Student: Which surface of the target, a DNA breaking-rejoining protein from Xanthomonadales, does this nanobody cover?

Target: MAVLLAMAGTASAADPACKTNFKQEGKFMTGRSFTTFDTVPGVNVSTAYKRIYAEGTKSGLRVASSDEKAGVISFEQPNGGVDFTGAKATLPWNVVIEAQGKKDVKITVTKTTPGGFSTSTDFQITSMCAVIDAAR

Starting nanobody: QVKLQQSGGGLVQPGGSLRLSCAASESITRSYEAGWYRQAPGNQRELVATIKSDGSTDYADSVKGRFTISRDNAKNTVYLQMNNLEPGDTAVYYCNLEIPTTKFIASAYWGQGTQVTVSS

Tutor: It covers helical faces around target Ser59 and Phe123, neighbouring strands, and the loop carrying Ser118 to Ser120. Numbering is sequential along each chain, not an antibody scheme. All structures and outcomes here are computed, and none is confirmed by experiment.

Student: The first step changes binder Glu33 to Leu and Ala108 to Val. Glu33 hydrogen-bonds to target Ser120, while Ala108 grazes Gly81, Val82 and Ser118.

Tutor: The score is about level, so the start remains the current lead. Leu33 rests on target Ser120 and Val108 on Phe117 and Ser118, without net benefit.

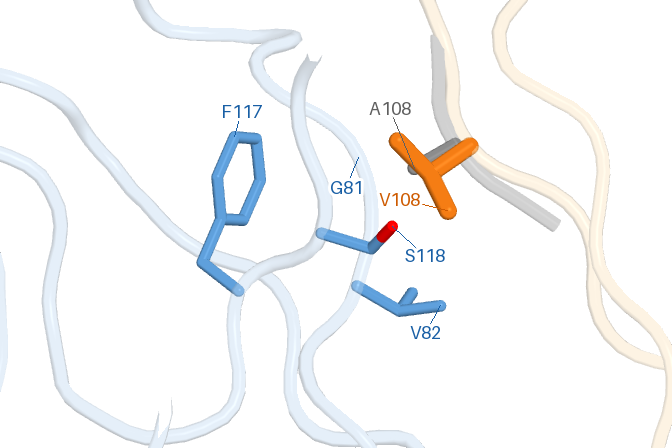
Ala108 to Val near target Phe117 and Ser118, with the old side chain gray, the new orange and target residues blue. Each close-up shows one of several predicted models, with close polar atoms joined by dashes; the description keeps to bonds found in a majority of the models.

Student: What about Pro100 to Thr with Ala106 to Pro? Both original residues lean on target Phe123.

Tutor: That underperforms in silico. Thr100 hardly reaches Phe123, binder Lys103 loses its salt bridge to target Glu55, and binder Phe104 leaves Leu61 and Trp93, suggesting a shifted CDR3 loop.

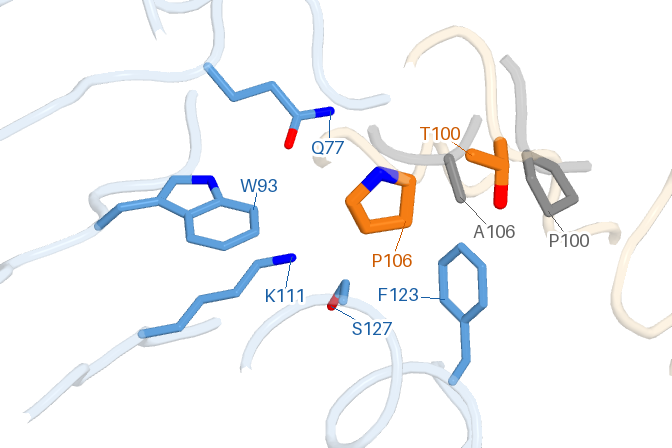
Pro100 to Thr and Ala106 to Pro near target Gln77 and Phe123.

Student: Ile105 lies against target Gly60 and Gln77. What does Ile105 to Tyr do?

Tutor: It is predicted to bind more weakly. Tyrosine touches the same residues, so contacts leave this unexplained; the ring may fit poorly.

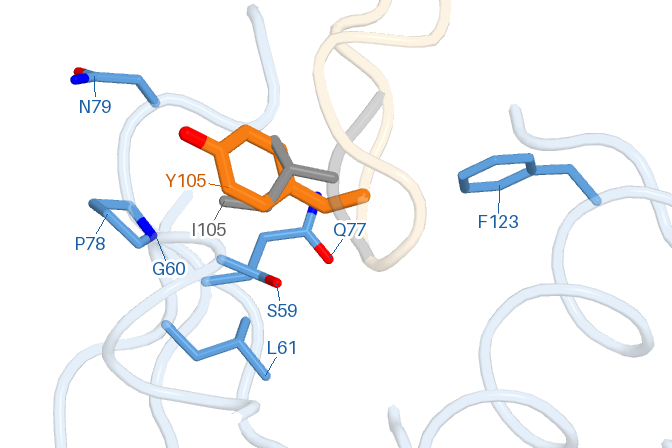
Ile105 to Tyr beside target Gly60 and Gln77.

Student: And Glu33 to Leu with Glu98 to His? Both glutamates hydrogen-bond to target Ser120, and Glu98 also to Thr119.

Tutor: The pair is inferior by the score. His98 bonds to target Ser118 instead, and Leu33 only touches Ser120. Losing the glutamates' hydrogen bonds probably costs more than histidine recovers.

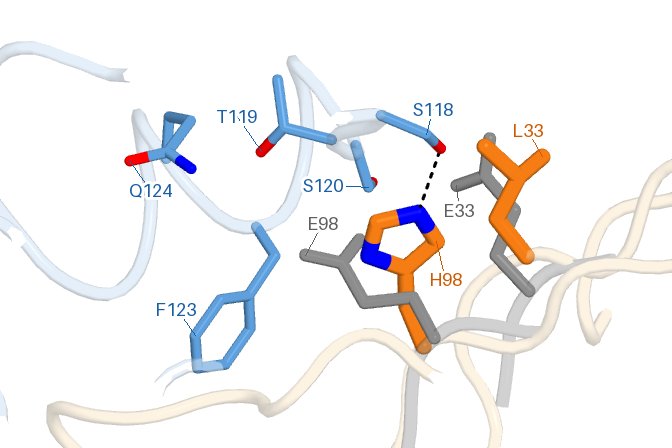
Glu33 to Leu and Glu98 to His along target Ser118 to Ser120.

Student: Next come Phe104 to Leu and Ala108 to Tyr. Phe104 sits among target Ser59, Leu61, Trp93 and Val131; Ala108 skims Ser118.

Tutor: This outperforms the start in silico and becomes the current lead. Leu104 keeps those largely hydrophobic neighbours, while Tyr108 spreads over target Gly81, Phe117 and Ser118 and hydrogen-bonds to Thr119. Either substitution could contribute.

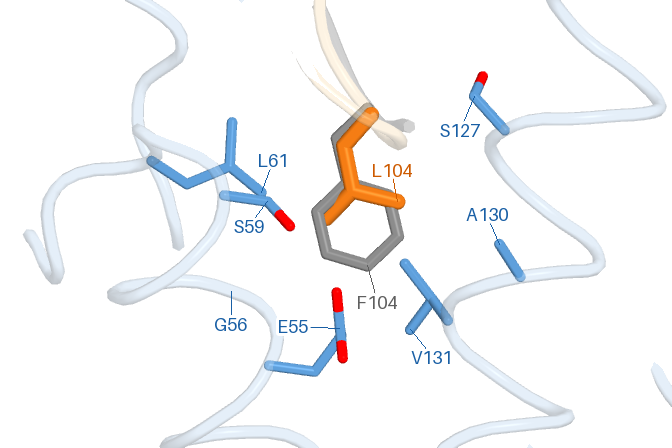
Phe104 to Leu among target Ser59, Leu61 and Val131.

Student: How about Thr102 to Tyr with Ile105 to His? Thr102 bonds to target Ser59's backbone; Ile105 contacts Gly60, Leu61 and Gln77.

Tutor: Predicted binding is weaker. Tyr102 and His105 bond to the backbone of target Lys58 and Ser59, respectively, but His105 abandons Gly60 and Leu61. Those bonds may not repay the lost packing.

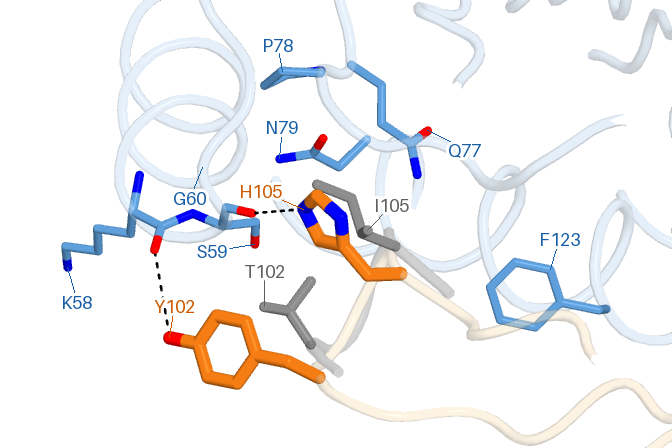
Thr102 to Tyr and Ile105 to His near target Lys58, Ser59 and Gln77.

Student: Glu98 bonds to target Thr119 and Ser120, and Leu104 occupies the Trp93 pocket. What follows from Glu98 to Pro with Leu104 to His?

Tutor: It underperforms badly in silico, with no reliable binding arrangement. Proline cannot make glutamate's side-chain bonds, and histidine brings polarity to a greasy site; either might be responsible.

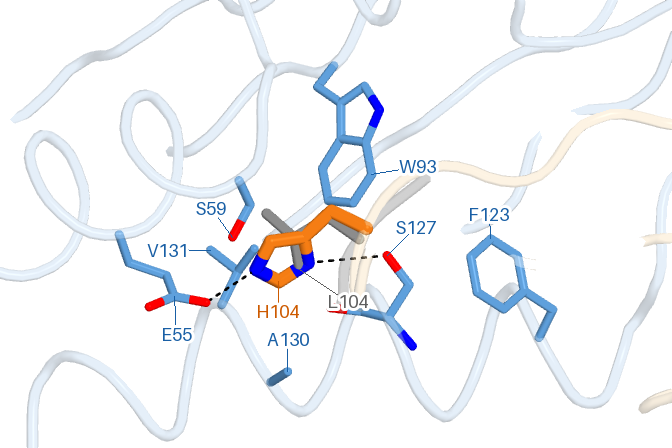
Leu104 to His near target Trp93 and Val131.

Student: What about Pro100 to Leu, beside target Phe123, with Leu104 to Phe in that pocket?

Tutor: By the score, it is inferior. Leu100 still meets Phe123, but Phe104 misses target Leu61 and Trp93. Phenylalanine reached both at the start, so replacing proline may alter how the loop seats it.

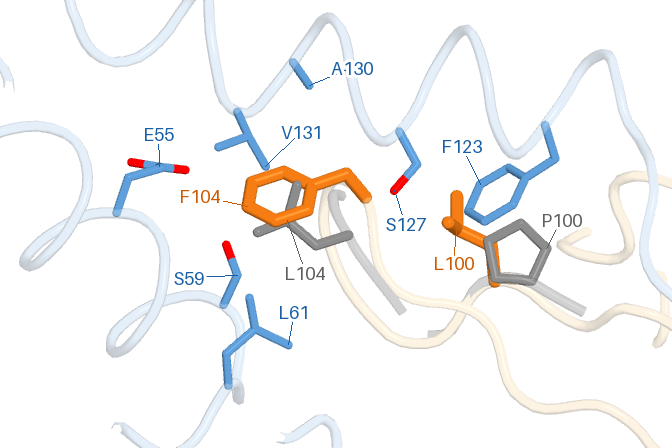
Pro100 to Leu and Leu104 to Phe near target Leu61 and Phe123.

Student: Asn96 hydrogen-bonds to target Ser118, and Thr102 to Ser59's backbone. How do Asn96 to Ser and Thr102 to Lys fare?

Tutor: Predicted binding barely changes, and the current lead stays. Ser96 preserves its bond, while Lys102 merely rests on Ser59, suggesting threonine's bond is dispensable.

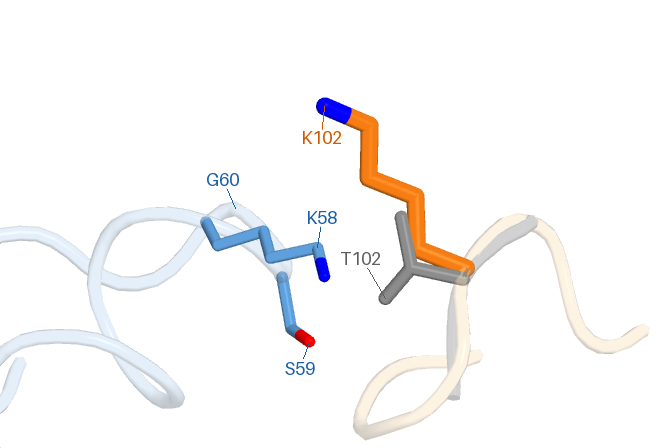
Thr102 to Lys beside target Lys58 and Ser59.

Student: And Leu104 to Arg with Tyr108 to Ile? Leucine contacts target Leu61 and Trp93; tyrosine bonds to Thr119.

Tutor: This is predicted to bind far more weakly, and its placement is uncertain. Burying a charge in the pocket is probably costly, though tyrosine's hydroxyl disappears too.

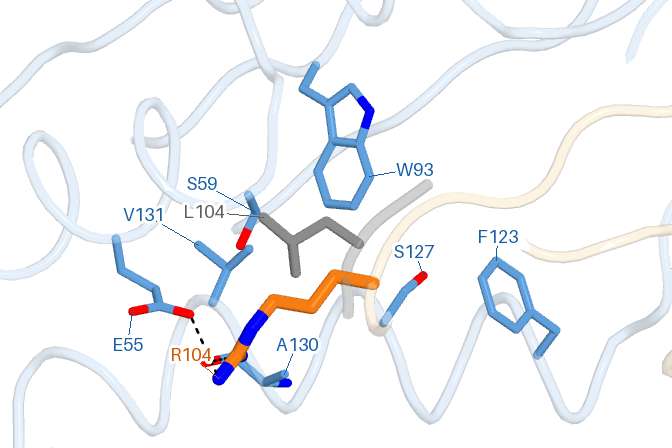
Leu104 to Arg near target Trp93 and Val131.

Student: Then Glu98 to Arg with Leu104 to Ile, replacing the residues that bond to target Thr119 and Ser120 and fill the pocket?

Tutor: That is far inferior by the score. Arg98 touches Ser120 and Phe123 without hydrogen bonding, and Ile104 loses target Ser127 and Ala130. Both reversed charge and altered branching are plausible causes.

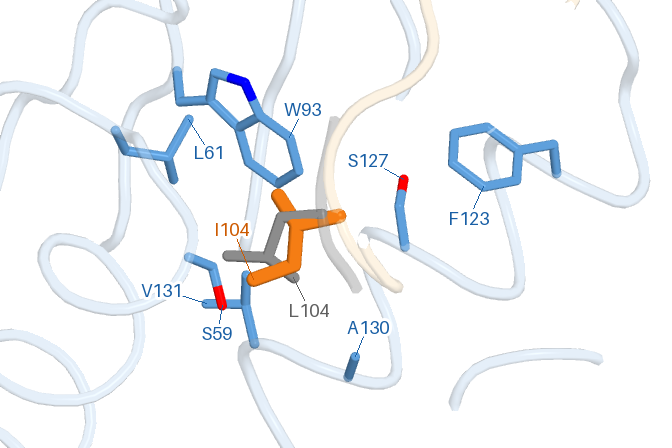
Leu104 to Ile among target Leu61, Trp93, Ser127 and Ala130.

Student: What of Ile105 to Phe with Tyr108 to Ala? Ile105 contacts target Gly60, Leu61 and Gln77; Tyr108 covers Phe117 to Thr119.

Tutor: In silico, it underperforms. Phe105 keeps the same neighbours. Ala108 forms a backbone bond with target Val82 but gives up Ser118 and Thr119, a likely cost.

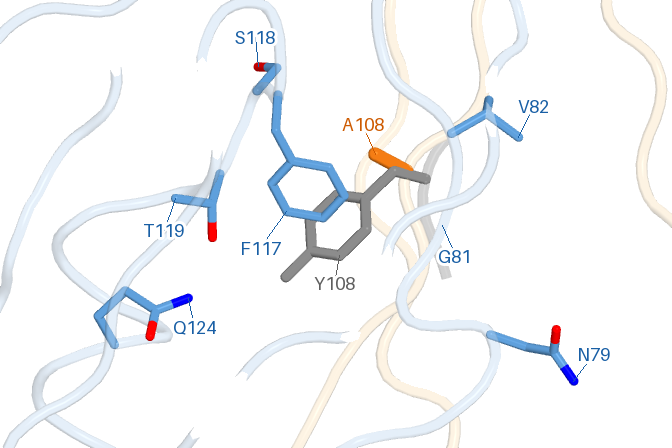
Tyr108 to Ala near target Val82, Phe117 and Thr119.

Student: Ala106 touches target Phe123. What happens with Ala106 to Leu?

Tutor: The model predicts weaker binding. Leucine retains Phe123, but binder Tyr37 loses target Phe28 and binder Lys52 loses packing against Asp122. The bulk may nudge the whole nanobody.

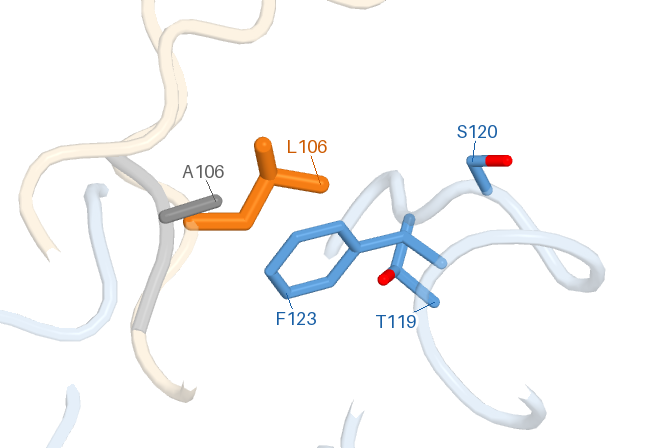
Ala106 to Leu beside target Phe123.

Student: In the current lead, Glu33 simply rests against target Ser120. And Glu33 to Thr?

Tutor: It is superior by the score and becomes the current lead. Thr33 adds a hydrogen bond to Ser120; removing negative charge near target Asp122 may also help.

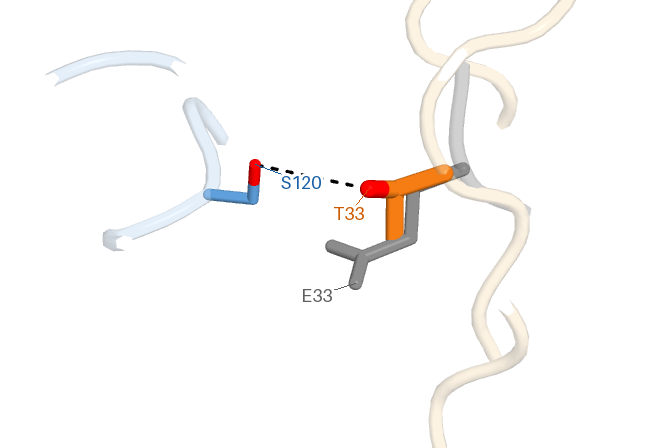
Glu33 to Thr beside target Ser120.

Student: Thr101 has no lasting target contact. What does Thr101 to Leu change?

Tutor: The score is essentially unchanged, so Thr101 stays. Leucine finds no steady partner either, probably because this position lies away from the target.

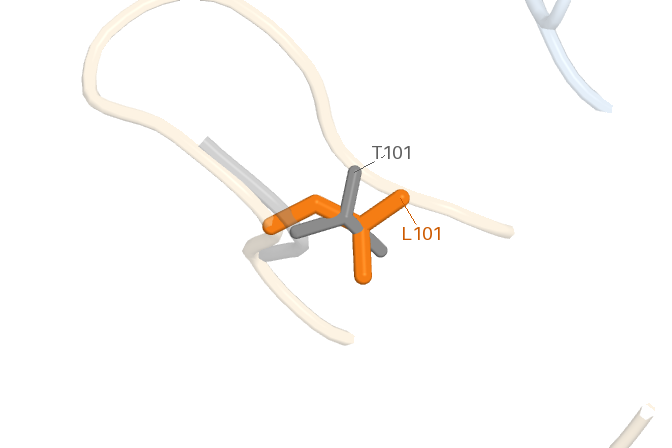
Thr101 to Leu, with no target residue near enough to draw.

Student: Now Tyr32 to Gly with Thr33 to Glu. Tyr32 touches target Phe123 and bonds to Thr126 and Asp122's backbone; Thr33 bonds to Ser120.

Tutor: It is predicted to bind more tightly and becomes the current lead. Gly32 makes no stable contact, and Glu33 only touches Ser120. Since the earlier lead with Glu33 and Tyr32 ranks lower, glycine appears responsible. Contacts don't explain why; perhaps CDR1 relaxes.

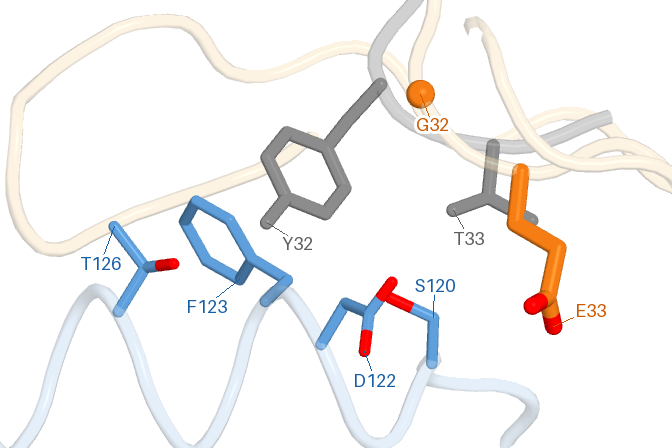
Tyr32 to Gly and Thr33 to Glu near target Ser120, Asp122 and Thr126.

Student: Tyr108 lies on target Ser118 and hydrogen-bonds to Thr119. What about Tyr108 to Phe?

Tutor: It underperforms in silico. The ring covers both and adds target Phe117, but the hydrogen bond disappears, suggesting that the hydroxyl matters.

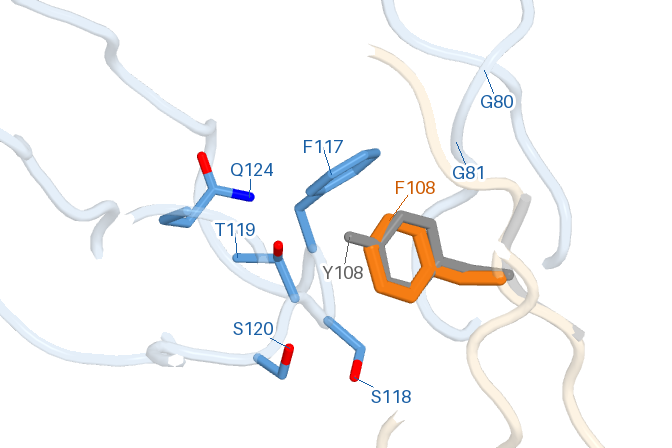
Tyr108 to Phe beside target Phe117, Ser118 and Thr119.

Student: And Glu33 to Asp with Asn96 to Leu? Glu33 touches target Ser120; Asn96 bonds to Ser118.

Tutor: Predicted binding is much weaker. Asp33 gains a bond to Ser120, but binder Glu98 loses one, and Leu96 cannot bond to Ser118. Leaving those hydroxyls less well partnered may explain it.

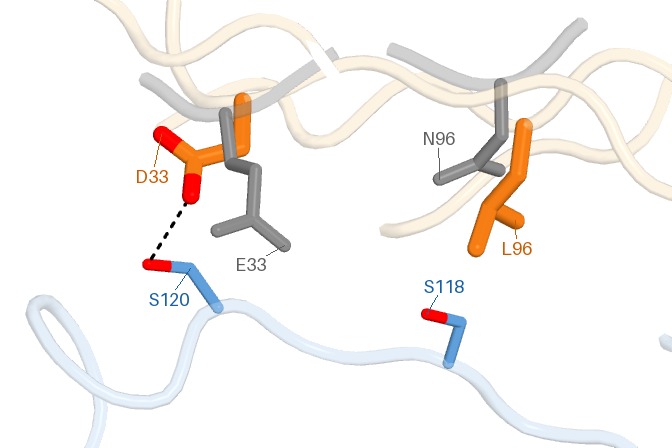
Glu33 to Asp and Asn96 to Leu beside target Ser118 and Ser120.

Student: Which design is best overall?

Tutor: The one carrying Tyr32 to Gly, Phe104 to Leu and Ala108 to Tyr. It is far superior to the start by the score, with a confidently predicted interface.

Final nanobody: QVKLQQSGGGLVQPGGSLRLSCAASESITRSGEAGWYRQAPGNQRELVATIKSDGSTDYADSVKGRFTISRDNAKNTVYLQMNNLEPGDTAVYYCNLEIPTTKLIASYYWGQGTQVTVSS

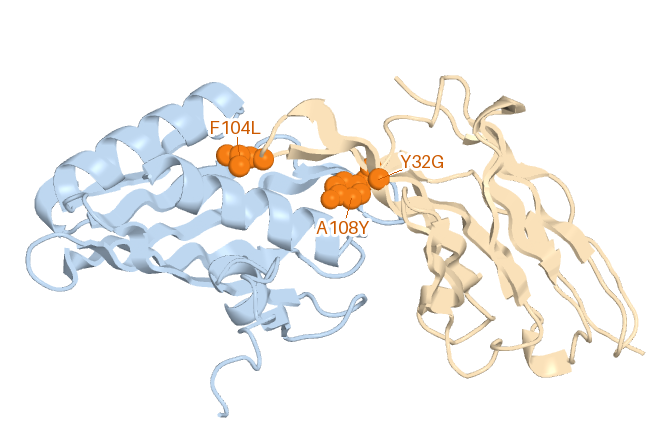
The final complex, target pale blue and binder pale orange, with changed side chains as orange spheres.

Student: What does this target want from a binder?

Tutor: The predictions favor hydrophobic packing beside a hydrogen-bonded loop. Binder Leu104 suits the pocket of target Leu61, Trp93 and Val131, with Ile105 alongside. Binder Asn96, Tyr108 and Glu98 supply polar partners for target Ser118, Thr119 and Ser120, respectively. Pro100 and a small Ala106 sit against target Phe123, and glycine is preferred over tyrosine at binder position 32.

Untested binder residues complete the interface: Lys52 and Lys103 pair with target Asp122 and Glu55, while Tyr37, Arg45 and Trp110 cover target Phe28 and Phe84.

The predictions disfavor rings at binder position 105, bulk at 106 and losing the hydroxyl at 108. On evidence from paired substitutions only, also avoid polar or charged residues at 104, a nonpolar residue at 96, and replacing Glu98 or Pro100.